Design review of a minibinder against RutR

The site on RutR, an HTH-type transcriptional regulator from Escherichia coli O6:H1, posed a problem of mixed chemistry. Alanine-rich helices and a loop bearing phenylalanines lay among acidic and basic side chains, so a binder had to meet nonpolar surface and charges of both signs within a small area.

Target sequence: MTQGAVKTTGKRSRAVSAKKKAILSAALDTFSQFGFHGTRLEQIAELAGVSKTNLLYYFPSKEALYIAVLRQILDIWLAPLKAFREDFAPLAAIKEYIRLKLEVSRDYPQASRLFCMEMLAGAPLLMDELTGDLKALIDEKSALIAGWVKSGKLAPIDPQHLIFMIWASTQHYADFAPQVEAVTGATLRDEVFFNQTVENVQRIIIEGIRPR

Starting binder, 77 residues: SEKDAARRLFERFAAKLRRYHRAHVDDDDIDEDELSEDGLTFPELVSLGKIARRLVEDAGLPDLAAELDAGLDAILQ

The two are predicted to dock like this:
């Protein structure tokens, strides 16, 4: 009965997806706390409610699982940039991009910190992604932004530096949340502080790229 | 005109949200790696909808922006 019902693609696919999602979530939590080298697959399996053997069926090594976690983080982070289209009004699109990036920093601060830890270590496990898919995306969206500059819709700016400024300014509130909280008494989870952050980061960046 | 461009943007992206919703109406969970009929992952589709909503609203078409909000609500659960 159950296996016959699982032959309907949706039910079996959802069961497999739920296990992978539980493993990825547990891995994010564990890697964020102990780092790559301090984490054992047994810890992740226990937290995810699966056997180590079952975990290895989905992710054949600690390295593979760690890379999968980081790729999932990048997919969430890069989705707003991937959504940019040539025919968008660029100031409004960039303004919303900044808000979406701050929402990710508010909602996934552990993920942001794990990525930051990998970068600070020199990206020993993620370098292929950085030089491959990430570079390809940045080249594509830099060309799109350059088109907006050329058409006079944005002030002159190097597109890569614009992208890096947006990342740095929005990710700071996740990556350095202890500093932010120590100085201001708040994190992005405080609604008033979140709205102030969005307004100030948007104003600084938008006024720097507004055509004159 | 800016409104004409915004209406075309709305038509394009409202259709993507409707196609996604129709294809996944009975799904209990989201496979964020799965590509939609339009070649978008779920986070990409949501991001696109949110940016489109702002563009449409800023162009002075709040009724159409509200329709994009409804489409987003339907897929975000």
């Amino acid at each position: 009965m159950t296996q016959g019902a699982v032959k309907t693609t949706g039910k079996r696919s959802r069961a497999v997806s739920a296990k992978k999602k539980a493993i990825l979530s547990a891995a994010l939590d564990t890697f964020s706390q102990f780092g790559f080298h301090g984490t054992r697959l047994e810890q992740i399996a226990e937290l995810a409610g699966v056997s180590k053997t079952n975990l290895l069926y989905y992710f054949p090594s600690k390295e593979a699982l760690y890379i999968a976690v980081l790729r999932q983080i990048l997919d969430i982070w890069l989705a707003p940039l991937k959504a940019f289209r040539e025919d968008f009004a660029p100031l409004a699109a960039i303004k919303e991009y900044i808000r979406l990036k701050l929402e990710v920093s508010r909602d996934y601060p552990q993920a942001s910190r794990l990525f930051c830890m990998e970068m600070l270590a020199g990206a020993p496990l993620l370098m292929d992604e950085l030089t491959g898919d990430l570079k390809a995306l940045i080249d594509e969206k830099s060309a799109l932004i350059a088109g907006w500059v050329k058409s006079g819709k944005l002030a002159p700016i190097d597109p890569q530096h614009l992208i890096f400024m947006i990342w740095a300014s929005t990710q700071h509130y996740a990556d350095f949340a202890p500093q932010v909280e120590a100085v201001t008494g708040a994190t992005l989870r405080d609604e008033v502080f979140f709205n102030q952050t969005v307004e100030n980061v948007q104003r600084i960046i938008i006024e720097g790229i507004r055509p004159r | 005109s800016e409104k004409d461009a915004a209406r075309r943007l709305f038509e394009r992206f409202a259709a993507k949200l409707r196609r996604y919703h129709r294809a996944h109406v009975d799904d209990d969970d989201i496979d964020e790696d799965e590509l939609s009929e339009d070649g978008l992952t779920f986070p990409e589709l949501v991001s696109l909808g949110k940016i489109a909503r702002r563009l449409v609203e800023d162009a002075g078409l709040p009724d159409l922006a509200a329709e994009l909000d409804a489409g987003l609500d339907a897929i975000l659960q």

All structures and changes in binding described here came from computation, and none from measurement. Each mutant was built on the baseline, the best design up to that point, and compared with it. Substitutions were always in the binder.

S47I replaced a serine in the binder's second helix that rested against target A79 and P80. Put simply, it was predicted to make the binder stick far less tightly. No reliable pose emerged. Isoleucine branches right beside the backbone and may have found too little room against the target helix.

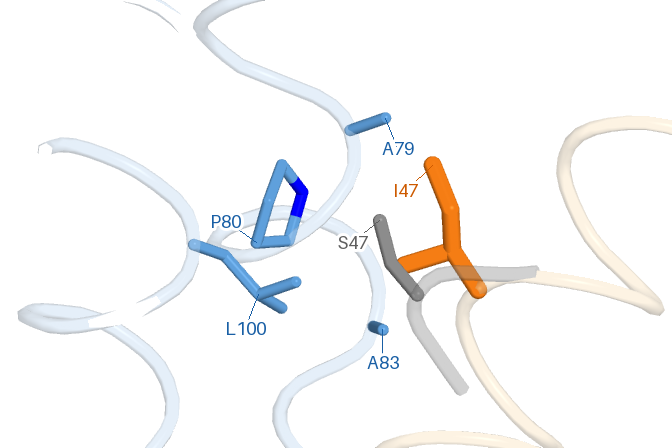
S47I with target A79, P80, A83 and L100, showing the old side chain in gray, the new one in orange and the target's residues in blue. Dashes in these pictures mark polar contacts in a single prediction; only those that persist from model to model count as bonds in the text.

K50Q and L55Y altered a lysine that touched target L100 and formed a salt bridge with E103, and a leucine that met target F88, A89 and A92. Engineered into the baseline, the pair greatly loosened predicted binding. The binder could not be placed with confidence. Loss of the charge pair or crowding by the tyrosine could have been responsible.

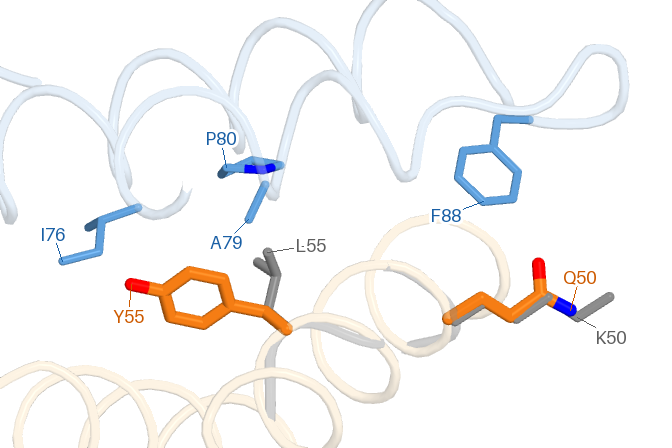
L55Y and K50Q, with the old binder laid onto the new pose, beside target I76, A79, P80 and F88.

E32D shortened a loop residue that grazed target I76, while S47Y replaced the serine facing target A79 and P80. With both, the binder was expected to grip far worse. Its placement was uncertain. The S47I result made the tyrosine the likelier cause, although E32D was not tested alone.

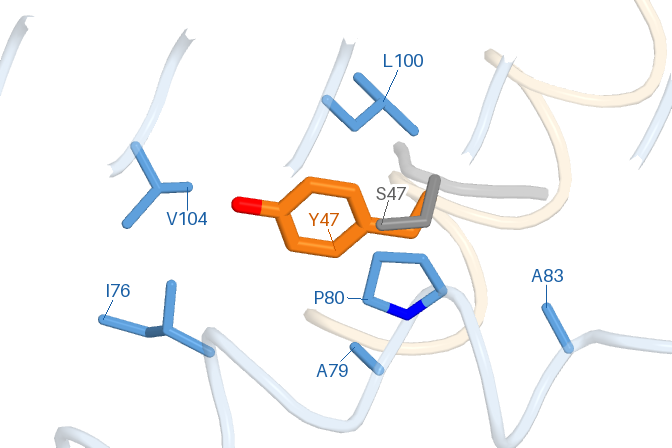
S47Y with target I76, A79, P80, A83, L100 and V104.

R12D reversed the charge of a first-helix arginine paired with target D87, and L55F changed the leucine beside target F88, A89 and A92. This mutant was modelled as binding much more loosely, with no dependable pose. Aspartate could have repelled target D87, and phenylalanine could have been too bulky, but the effects were not separable.

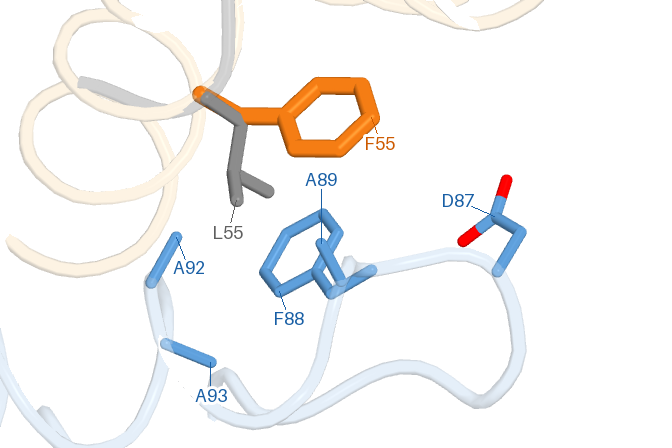
L55F with target D87, F88, A89, A92 and A93.

L40I, R54V and D58E came together. Binder L40 and D58 only brushed target R85 and A92, respectively, while R54 formed a salt bridge with target E96 near the like charge of target R99. In the computed evaluation, the set neither helped nor hurt binding, and it was not kept. V54 still touched target E96, suggesting that the charge at this position was dispensable, though new backbone hydrogen bonds to target T9 and R14 may have masked a cost.

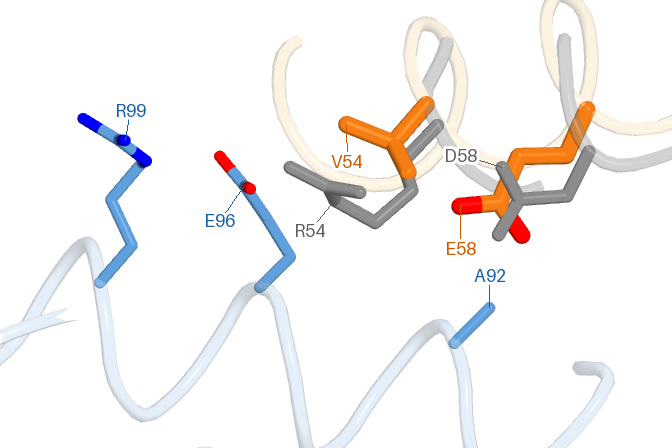
R54V and D58E with target A92, E96 and R99.

F13V removed a first-helix ring that lay against target F88. In short, it made the binder stick more tightly in the prediction, and this mutant became the baseline. V13 had no steady target contact, but binder L55 gained target A93 and binder D29 reached target K21. The smaller side chain may have let neighboring residues settle more closely, a reminder that a residue can touch the target and still be in the way.

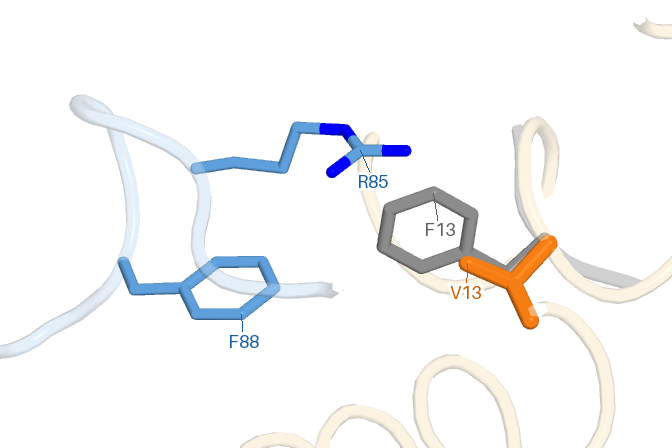
F13V with target R85 and F88.

D33T, R54A and L55I changed a loop aspartate near target D75, the arginine lying on target E96, and the leucine against target F88, A92 and A93. Built into the baseline, they tightened predicted binding, and all three were carried forward. T33 made no lasting contact, A54 and I55 kept their predecessors' partners, and binder I51 and D58 settled onto target P80 and A92, respectively. Relief of the repulsion between aspartates and a closer fit of the second helix were both plausible, but no single substitution could be credited.

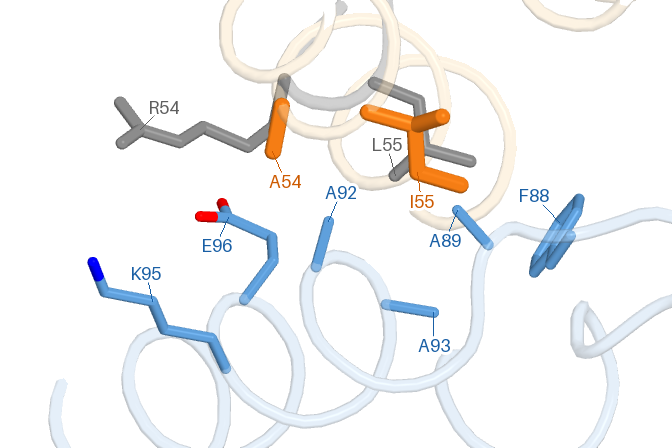
L55I and R54A with target F88, A89, A92, A93, K95 and E96.

L9F, E44M and R53K replaced a leucine on target F88, a glutamate that touched target A79 and formed a salt bridge with K82, and an arginine with no steady partner. With these, the modelled binder gripped about the same, and the baseline stood. F9 met target D87 and F88, M44 lay along target A79 and K82, and K53 stayed free. Added nonpolar contact may have offset the lost salt bridge.

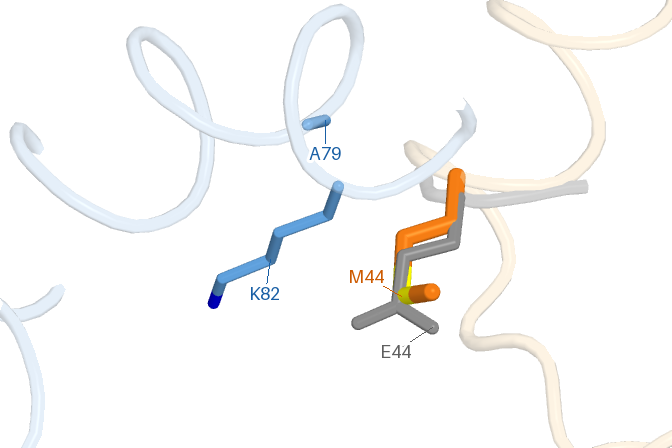
E44M with target A79 and K82.

R12W, D29W and I55V changed the arginine paired with target D87, a loop aspartate hydrogen-bonded to target S17, and the isoleucine on target F88, A92 and A93. For this mutant, the prediction was looser binding. W12 reached target R85 and W29 covered target R14, S17 and A18, but the salt bridge was gone, V55 missed target A92, and binder L48 left target F88. Contacts gained at the edge apparently did not repay those losses.

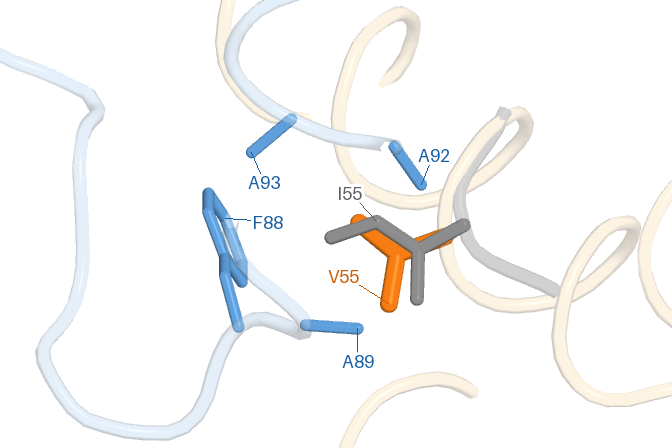
I55V with target F88, A89, A92 and A93.

E44I alone replaced the glutamate that touched target A79 and paired with K82. When binding was computed, it neither helped nor hurt, and the baseline was unchanged. I44 lay against target A79, K82 and A83, so broader nonpolar contact seemed an even trade for the salt bridge.

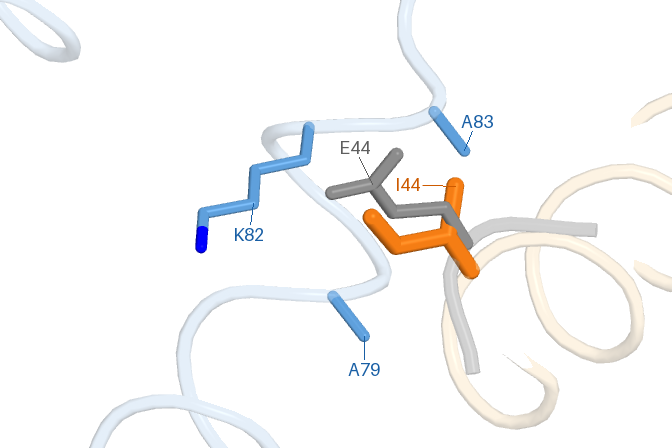
E44I with target A79, K82 and A83.

S36N, at a loop position with no steady target contact, was then combined with E44I at the glutamate facing target A79 and K82. Put simply, the pair was predicted to make the binder stick slightly more tightly, and both joined the baseline. I44 again added target A83, while N36 found no partner. Since E44I alone had been neutral, the asparagine may have contributed, but the contacts did not explain the small gain.

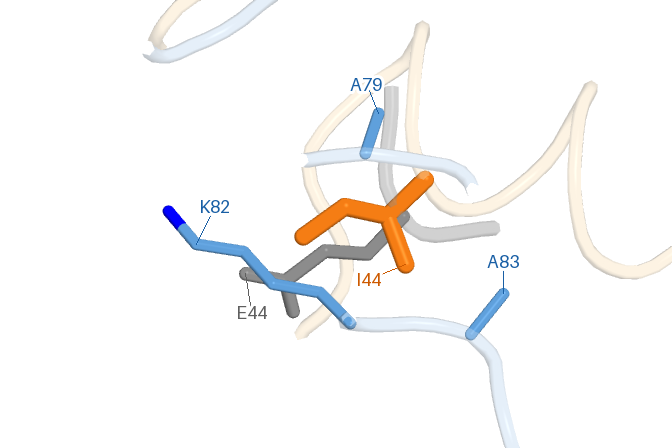
E44I beside target A79, K82 and A83.

D26G removed a loop side chain that had no stable contact with the target. Introduced into the baseline, it preserved predicted binding and was not adopted. G26 only skimmed target R14, consistent with a position that contributed little.

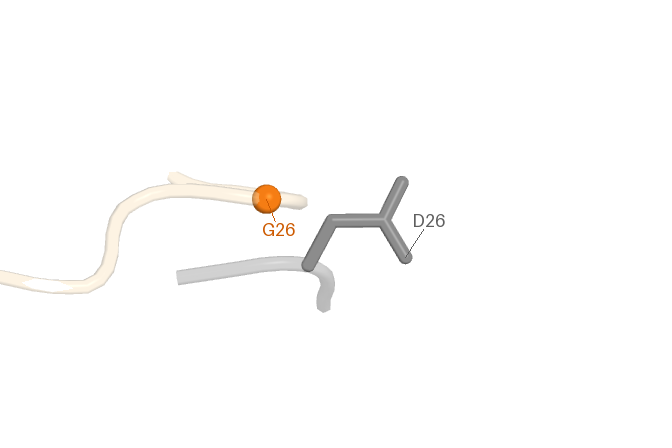
D26G, with no target residue near enough to be drawn.

S47M replaced the serine that now rested on target P80. With methionine there, the binder was expected to grip about the same, and serine was retained. M47 reached target A79, P80 and L100. Size alone therefore seemed not to explain the isoleucine result: a flexible, unbranched chain could probably bend into space that branched or rigid ones could not use.

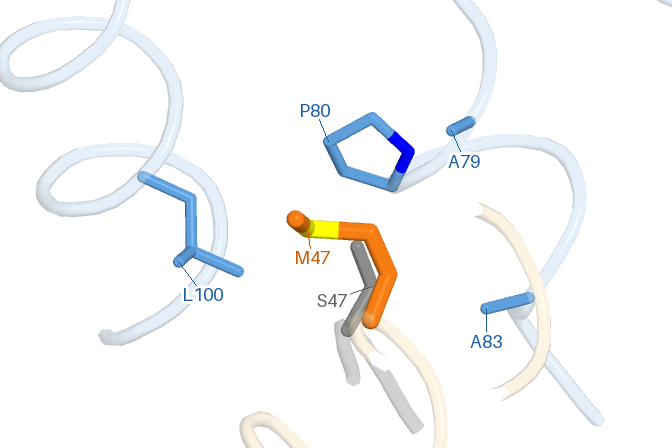
S47M with target A79, P80, A83 and L100.

S47Y, K50W and I55Q altered the serine on target P80, the lysine at target L100 and E103, and the isoleucine on target F88, A92 and A93. This combination bound far more loosely in the prediction and gave no trustworthy pose. Two large rings, a lost salt bridge and a polar amide on a nonpolar patch were all possible causes.

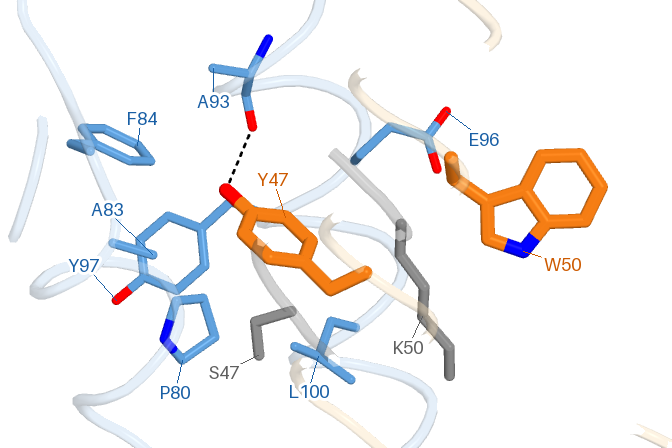
S47Y and K50W with target P80, A83, F84, A93, E96, Y97 and L100.

I44E restored glutamate in place of the isoleucine on target A79, K82 and A83. Evaluated by computation, the reversal neither helped nor hurt binding, so isoleucine stayed. E44 gave up target A83 and recovered the salt bridge to target K82, again suggesting that the two arrangements were nearly equivalent.

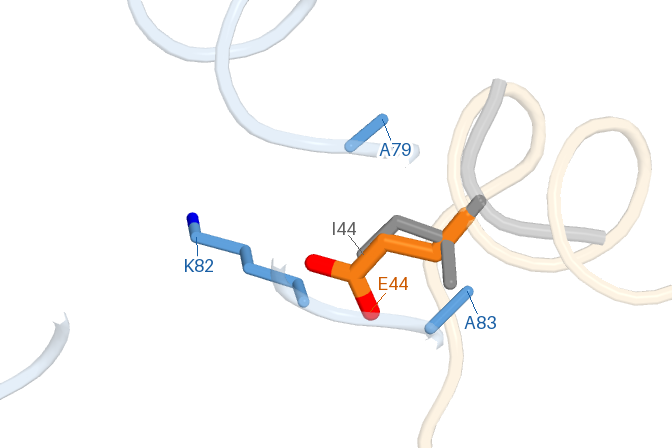
I44E with target A79, K82 and A83.

L9Y and I44F put rings in place of the leucine on target F88 and the isoleucine on target A79, K82 and A83. In brief, they were predicted to make the binder stick much less tightly. Y9 formed hydrogen bonds to target D87 and the backbone of F88, and F44 kept the isoleucine's partners. However, binder L48 lost target F88, and binder I55 lost target A92 and A93. One or both rings may have propped the second helix away from the site, at a cost the hydrogen bonds did not cover.

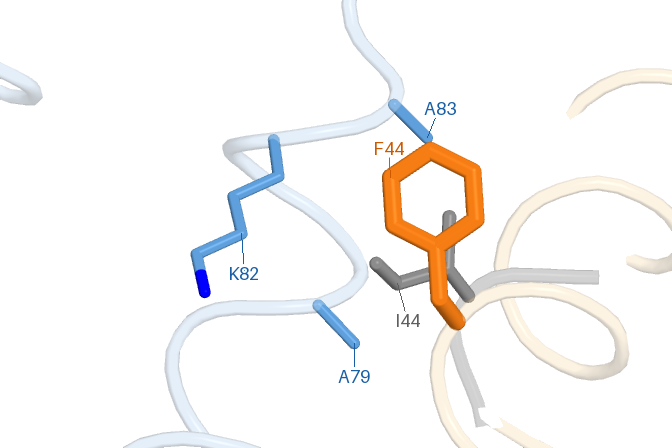
I44F with target A79, K82 and A83.

D29Q and P43V replaced an aspartate then paired with target K21 and a second-helix proline that grazed target A79. Engineered into the baseline, they left predicted binding about where it was and were not kept. Q29 shifted to target R14, V43 rested on target A79, and binder D28 formed a salt bridge with target R14. The acidic loop seemed able to exchange one basic partner for another.

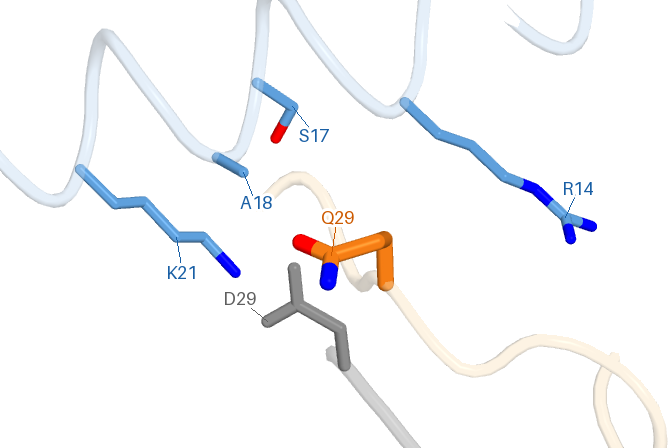
D29Q with target R14, S17, A18 and K21.

The best design overall carried F13V, D33T, S36N, E44I, R54A and L55I. It was predicted to bind far better than the starting binder, and its interface was modelled with confidence.

Final sequence: SEKDAARRLFERVAAKLRRYHRAHVDDDDIDETELNEDGLTFPILVSLGKIARAIVEDAGLPDLAAELDAGLDAILQ

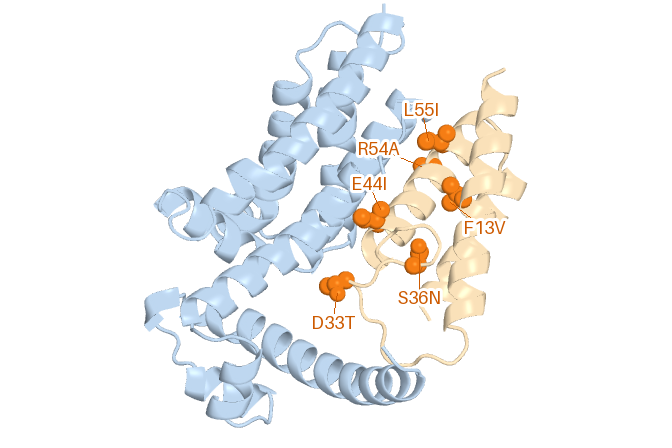
The whole final complex, with the target in pale blue, the binder in pale orange and the side chains that differ from the start as orange spheres.

The predictions favored an aliphatic face seated closely around target F88. Binder L9, L48, I51 and I55 all met that ring, with I51 also reaching target P80, F84, A93 and L100, and I55 covering target A92 and A93. L48 and I51 were never varied, so their importance rested on contacts alone. Salt bridges from binder R12 to target D87 and from binder K50 to target E103 flanked this core. Every mutant that replaced either residue fared worse, though always with other substitutions present.

Elsewhere on the binder, the predictions preferred valine to phenylalanine at position 13, and favored neutral T33, small A54 and I55 as a group. Position 47 accepted serine or flexible methionine, position 44 accepted glutamate, methionine or isoleucine, and loop positions 26 and 29 allowed some change. The choices to avoid were isoleucine at 47 and, on the evidence of combined mutants, tyrosine at 47, an aromatic, polar or shorter residue at 55, and Y9 together with F44. Extra contacts were not rewarded when the second helix lost part of its modelled hold on target F88 and the nearby alanines.